Side-chain replacements in a minibinder against a bacterial Smr domain-containing protein

The target is a bacterial Smr domain-containing protein, possibly a single domain of it: MMQIDLHGYHPAEIVFNGTLAKILQQAWEMGEDKLTLIHGHGRNRGISPGFVNTNTGYFGLCIRQALRHDQSLRQWIKYTTLDCWNMGSTSIKLKANPAPTRKKFDCL

The starting design is a minibinder of 89 residues: DDDDFDVIEYREMIKLFRHVFADYISEVLRNRRKSSSSSSSSSSSSSGAGGISDEELIKFTENYIKKMSNYEEILERLEEKKRKRRRRQ

A model of the two together, with the target as the first chain:
Amino acid sequence: MMQIDLHGYHPAEIVFNGTLAKILQQAWEMGEDKLTLIHGHGRNRGISPGFVNTNTGYFGLCIRQALRHDQSLRQWIKYTTLDCWNMGSTSIKLKANPAPTRKKFDCL
Amino acid sequence: DDDDFDVIEYREMIKLFRHVFADYISEVLRNRRKSSSSSSSSSSSSSGAGGISDEELIKFTENYIKKMSNYEEILERLEEKKRKRRRRQ
């Protein structure tokens, strides 16, 4: 249900600098069930990565691969629920939080 | 199990991250040459969206890719231990 619009950011500003982790942490703290990250399908810049997720650009690929493989993110997510069906967004379920707070989302 | 899948995808992920980082550095260097002739000298420290300097972002990115490369090695060891029956299981 929670949707975060990431248009206009560079992948380094979200994935590589710890911001994605903060996004997941804050969504988890709020007790959200599911998170949708809107990144667009961008430009592919001549990479031949051999990935099955070729329906999106570099930004979406960076997000999806971090959610799959970055172990530091797994504390908040059910990584097997990664949904890559839409070209412009990526969705994932969060782990249950037994004591959610009413904190505002403010890491962007 | 998904041993081949994990290893191959992980390595391709690291290549992707390095490629995107190199592209980012190229854009930063290109923009600095252009901005030396531009009047866009507005303070980035007063930006409302949490302005991180290019230097800090480059450093964070280097550290992130280094971390993820180290995870690759750790994950390979763990997967080998589980599947190769090296007497520990």

The site is largely helical, with the target's hydrophobic Phe16, Tyr58, Leu61, Cys62 and Ala66 alongside its polar His10, Asn17, Gln65, His69 and Asp70. The binder's first helix runs from target His69 to His10, while its second lies against target Phe16, Asn17 and Asp70. All structures and binding outcomes here are computer predictions, not measurements.

The first mutant, Y10H+E12D+M13F+Y64A, is expected to be a much weaker binder than the start. Originally, binder Tyr10 and Met13 both rest against target His69, and binder Tyr64 covers target Phe16 and hydrogen-bonds to Asp70, while binder Glu12 has no lasting partner. The mutant cannot be placed reliably on the target, and the damage cannot be divided among its replacements.

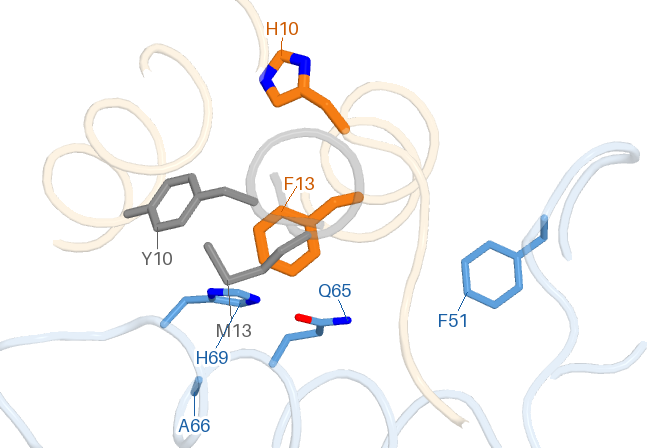
Binder replacements M13F and Y10H are shown with old side chains in gray and new ones in orange, beside target Phe51, Gln65, Ala66 and His69 in blue. The close-ups each come from a single predicted structure, whose polar contacts are dashed; the text counts only contacts that most of the models share.

M13F alone also gives a much weaker predicted binder, so the start remains the running best. The binder's flexible Met13 fits against target Gln65 and His69, but with phenylalanine no dependable binding arrangement emerges. A rigid ring may be hard to accommodate among the present neighbors.

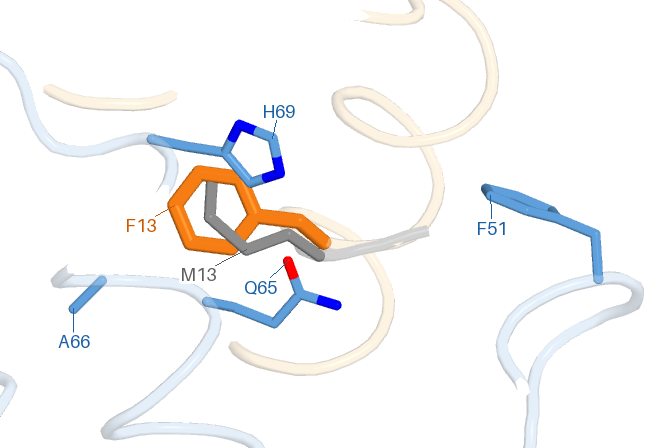
Binder replacement M13F is shown near target Phe51, Gln65, Ala66 and His69.

With F5I, the design is expected to be a stronger binder. Phe5, early in the binder's first helix, has no stable contact, whereas the smaller, branched isoleucine meets target Gln71. The binder also shifts: its Val20 reaches target Ala12, its Tyr24 reaches target Glu13 and its Asp23 hydrogen-bonds to target His10, while its Leu57 leaves target Ala12, Glu13 and Asn17. The benefit may come partly from this repositioning. F5I is carried forward in the new running best.

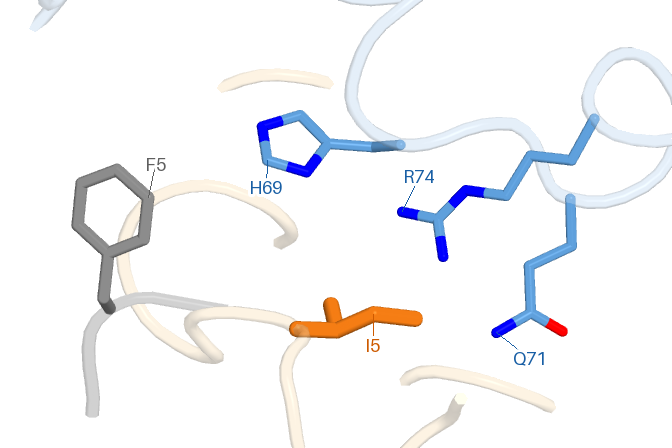
Binder replacement F5I appears with target His69, Gln71 and Arg74, the old binder superimposed on the new pose.

E12R+E27N+S47G+F60L is expected to bind about as well as the running best and is not kept. In the binder's second helix, Phe60 spans target Ala12, Phe16 and Asn17, but leucine reaches only Asn17. The other replaced residues merely graze the target. Binder Leu16 loses target Tyr58, while binder Phe21 picks up target Phe16, perhaps offsetting the losses.

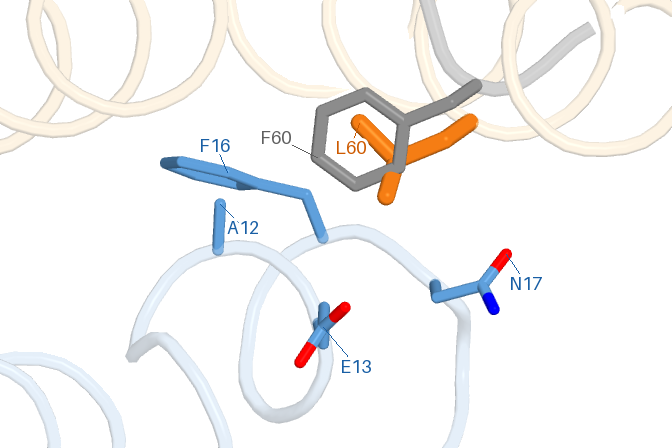
Binder replacement F60L faces target Ala12, Glu13, Phe16 and Asn17.

For E9Q+L16A+F21Q+E27D, the prediction is a far weaker binder. Binder Leu16 normally nestles among target Tyr58, Leu61, Cys62 and Gln65, whereas the other replaced residues touch only lightly. The mutant has no trustworthy placement. Alanine could leave a gap over that mostly hydrophobic patch, though its effect is not isolated.

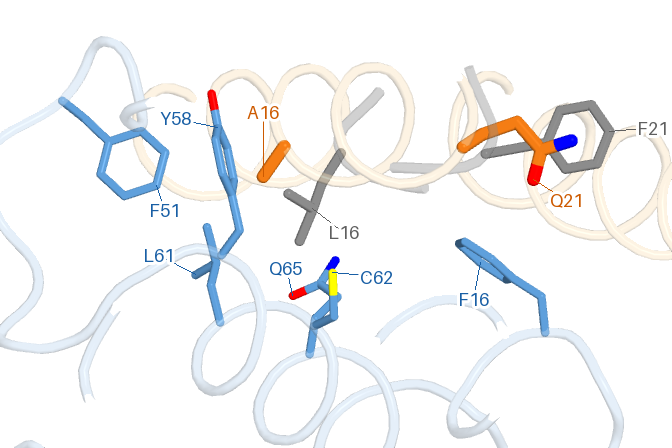
Binder replacements L16A and F21Q are drawn with target Phe16, Tyr58, Leu61, Cys62 and Gln65.

V20M+D23S+E27F+R30K is expected to be a weaker binder. Binder Val20 contacts target Pro11, Ala12 and Cys62, and methionine extends this to Val15, Phe16 and Tyr58. Binder Ser23 preserves the hydrogen bond to target His10, binder Phe27 leans on the same histidine, and binder position 30 stays free. The wider contact does not explain the decline, a reminder that touching more need not mean fitting better.

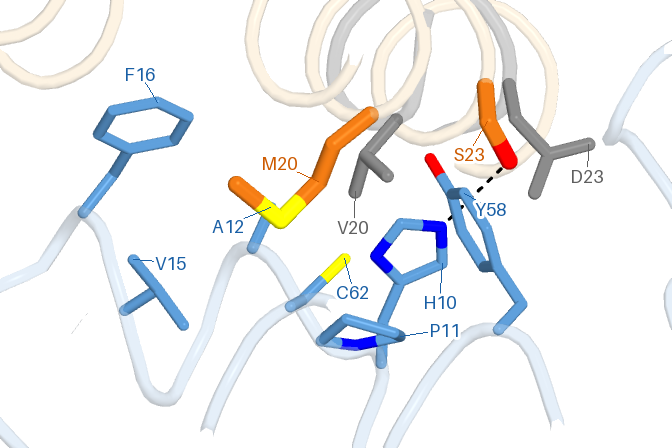
Binder replacements V20M and D23S appear among target His10, Pro11, Ala12, Val15, Phe16, Tyr58 and Cys62.

E9S yields what is expected to be a much weaker binder. Binder Glu9 only brushes target Gln65 and His69, and serine holds neither. The binder moves, bringing its Ile5 and Ile8 onto target Asn55 and Phe51, but drawing its Val20 and Phe60 off target Ala12. Serine favors helices less than glutamate does, so one possibility is that it unsettles the first helix.

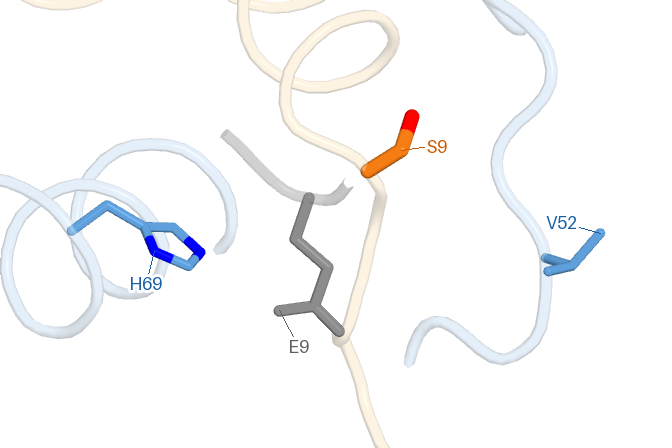
Binder replacement E9S is shown with target Val52 and His69.

The combination D4S+E12M+M13K+H19F is likewise predicted to be a far weaker binder. In the running best, binder Asp4 forms a salt bridge with target Arg74 and a hydrogen bond with target Tyr79, while binder Glu12 and His19 are marginal. Serine cannot supply that salt bridge, and lysine puts a charge where binder Met13 meets target Gln65 and His69. Either could contribute, but the modelled complex is too uncertain to tell.

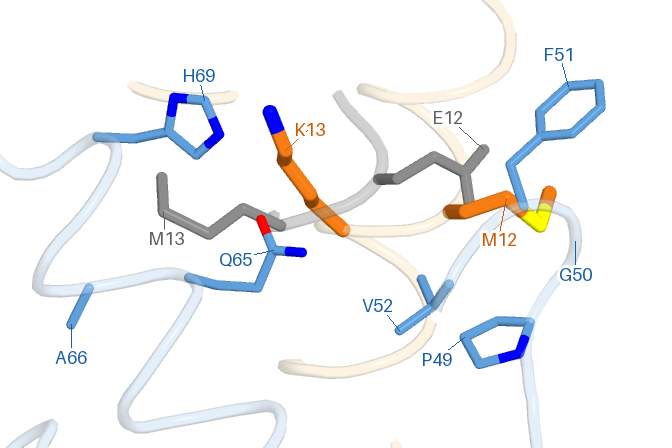
Binder replacements E12M and M13K are drawn near target Phe51, Val52, Gln65, Ala66 and His69.

S47W, in the binder's serine-rich loop, is expected to make a much weaker binder. Serine skims target Gly8 and Glu13, and tryptophan still only skims Glu13. Yet the binder shifts: its Val20 and Phe60 lose target Ala12, and its Phe60 also loses target Phe16, although its Leu57 and Thr61 gain contacts. The bulky ring seems to disturb the helices' seating without finding a niche of its own.

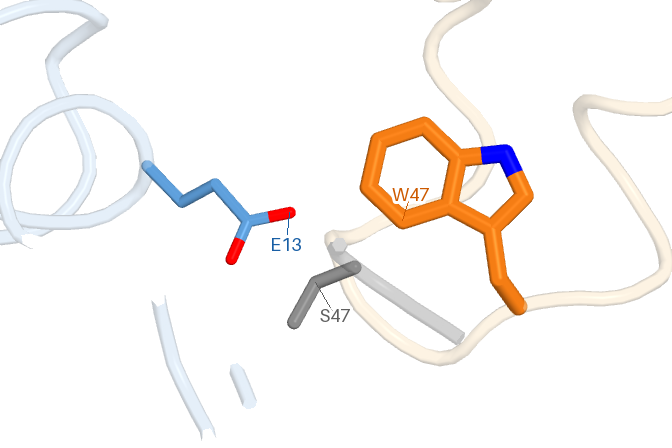
Binder replacement S47W is shown by target Glu13, with the old binder overlaid on the new pose.

With Y24D, a far weaker binder is again expected. Binder Tyr24 lies across target His10, Ala12 and Glu13, and the mutant finds no convincing position. Aspartate removes a broad aromatic surface and brings negative charge near target Glu13, so lost packing and repulsion are both plausible causes.

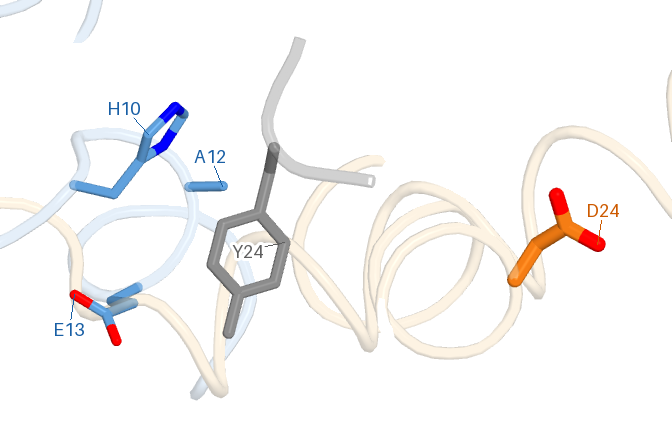
Binder replacement Y24D is laid onto the earlier design's pose, beside target His10, Ala12 and Glu13.

D4A+L16R+N63Y+Y64I is predicted to be a much weaker binder. It removes the charge that pairs with target Arg74, puts arginine at the patch around target Leu61 and Cys62, and alters binder Asn63 and Tyr64 beside target Phe16. Burying arginine is usually costly, but without a reliable structure or separate replacements, that explanation is tentative.

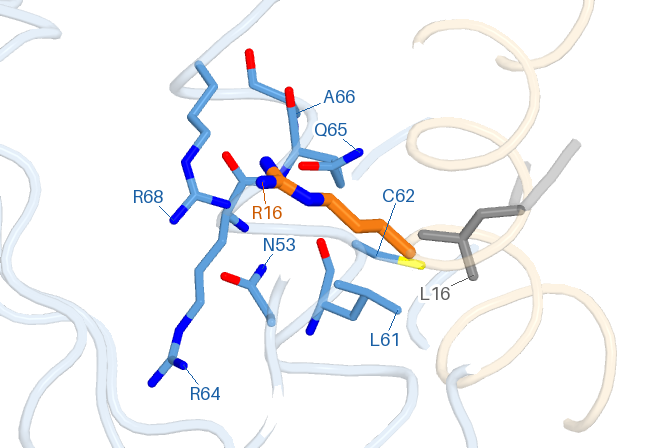
Binder replacement L16R is superimposed on the earlier design's pose, near target Leu61, Cys62, Arg64, Gln65 and Arg68.

From D4E+Y10L+F60H+Y71H, a weaker binder is expected. Binder Glu4 loses the aspartate's links to target Arg74 and Tyr79 despite having the same charge, while binder Leu10 retains target His69. Binder His60 keeps only target Asn17, and binder His71 gives up the tyrosine's hydrogen bond to target Asp70. The binder also shifts, so several losses may add up. The F5I design remains the running best.

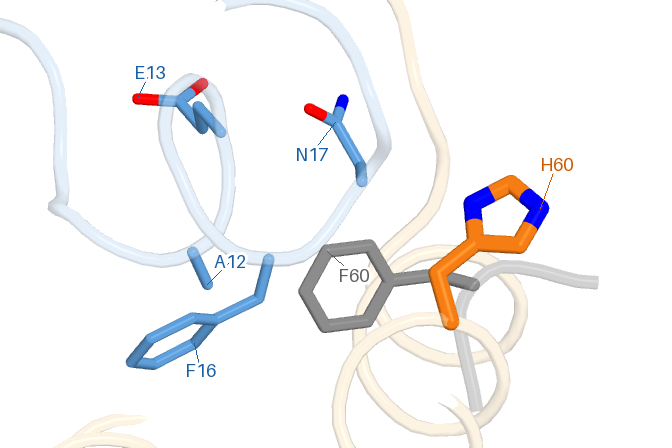
Binder replacement F60H appears opposite target Ala12, Glu13, Phe16 and Asn17.

S47P leaves predicted binding essentially unchanged and is not adopted. Proline keeps the serine's glancing contact with target Gly8 but not with Glu13. Read alongside S47W, this suggests that the binder's loop accepts a compact residue here more readily than a large one.

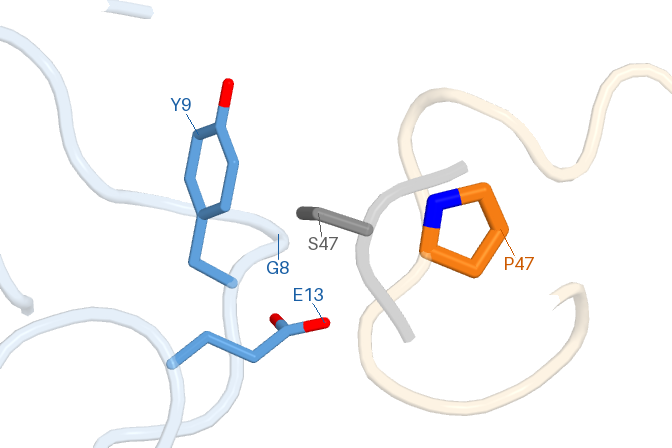
Binder replacement S47P is drawn with target Gly8, Tyr9 and Glu13.

D1S+M13F+F17M+V20A is expected to be a stronger binder and becomes the running best. Binder Phe13 keeps target Gln65 and His69 and adds Ala66, which binder position 17 relinquishes as its methionine stays on target Phe16 and Cys62. Binder Ala20 drops target Pro11 and Cys62, retains Ala12 and makes a backbone hydrogen bond to target Tyr58. Binder Ser1 has no settled contact. Elsewhere, binder Phe60 gains target Glu13, and binder Lys67 hydrogen-bonds to target Ser72.

Recall that M13F alone is very damaging in the starting design. Smaller neighbors at binder positions 17 and 20 may now make room for the ring, although F5I is also present and no single replacement can take the credit.

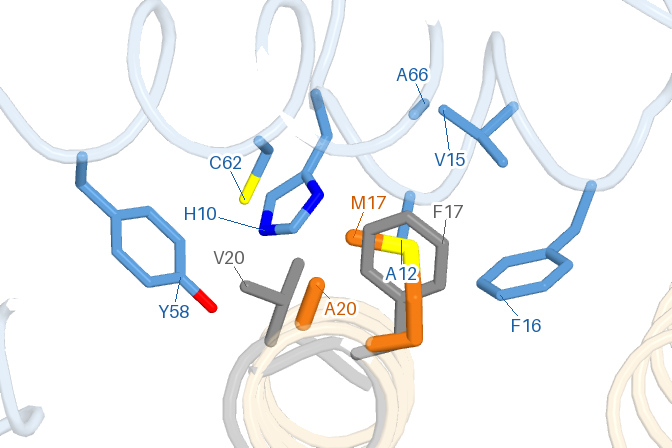
Binder replacements V20A and F17M are shown among target Ala12, Phe16, Tyr58, Cys62 and Ala66.

K67R is expected to be neither a stronger nor a weaker binder. Like lysine, binder Arg67 lies against target Phe16, pairs with Asp70 and hydrogen-bonds to Ser72. It adds a hydrogen bond to the backbone of target Val15, as binder Asn63 does to that of target Phe16. These bonds may simply replace ones made to water. Lysine stays.

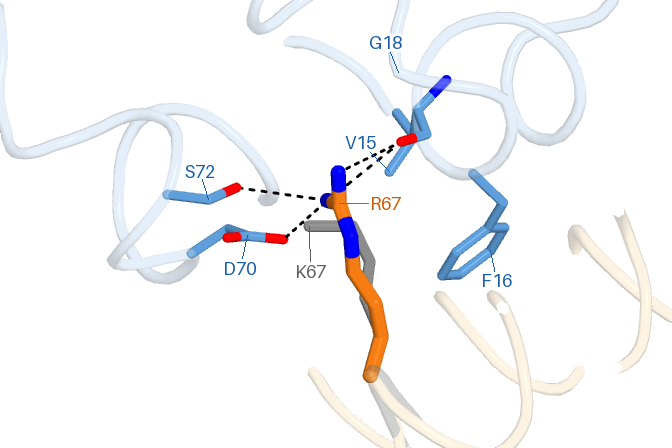
Binder replacement K67R appears with target Val15, Phe16, Gly18, Asp70 and Ser72.

For E12Q, expected binding is also about the same. Binder Glu12 now hydrogen-bonds to target Ser48 and rests on Phe51, and glutamine keeps only the latter contact. Neither the charge nor that hydrogen bond appears essential, and the running best is unchanged.

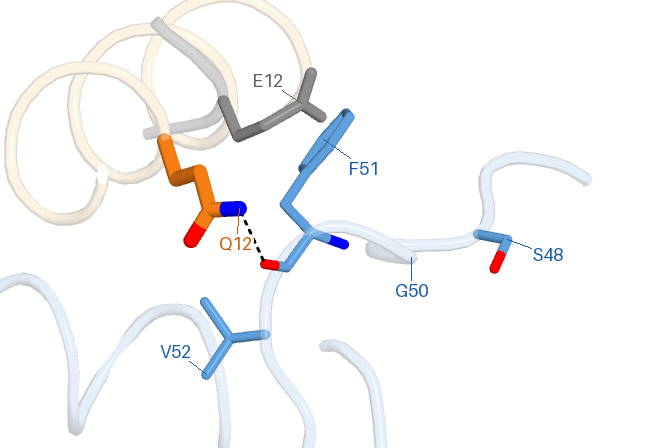
Binder replacement E12Q is shown beside target Ser48, Gly50, Phe51 and Val52.

The best design overall carries D1S+F5I+M13F+F17M+V20A. Its interface is modelled with confidence, and it is expected to be a much stronger binder than the start.

Its sequence is: SDDDIDVIEYREFIKLMRHAFADYISEVLRNRRKSSSSSSSSSSSSSGAGGISDEELIKFTENYIKKMSNYEEILERLEEKKRKRRRRQ

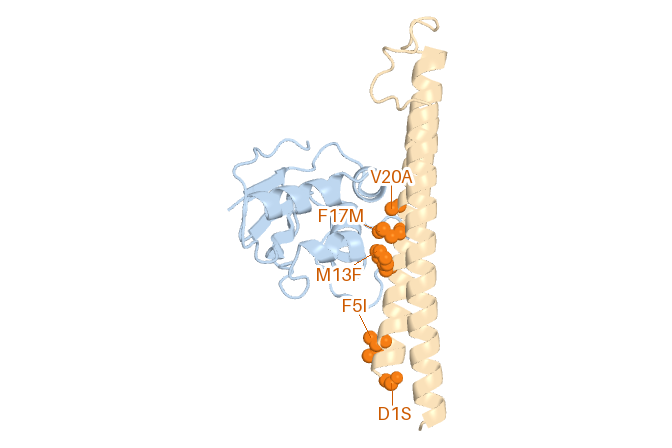
The whole final complex shows the target in pale blue and the binder in pale orange, with side chains that differ from the start as orange spheres.

The predictions favor a first helix with a closely fitted hydrophobic face: binder Phe13 against target Gln65, Ala66 and His69, binder Leu16 on target Tyr58, Leu61 and Cys62, flexible binder Met17 on target Phe16, and small binder Ala20 by target Ala12. The sizes at binder positions 13, 17 and 20 seem best chosen together. On either side, the binder fares better with isoleucine than phenylalanine at position 5, and with Glu9 and aromatic Tyr24 retained.

On the second helix, the favored design gathers its Phe60, Tyr64 and Lys67 around target Phe16. It meets target Asp70 with a positive charge at position 67, where lysine and arginine serve similarly, and with a hydrogen bond from its Tyr71.

The predictions disfavor serine at binder position 9, aspartate at 24, tryptophan at 47, and phenylalanine at 13 without accompanying changes. Less certainly, since the evidence comes from combined replacements, they disfavor charge at binder positions 13 and 16, a shortened Leu16, a larger residue at 20 and the loss of Asp4. Extra contacts alone do not ensure stronger predicted binding, so each replacement is best judged by how the whole binder sits afterward.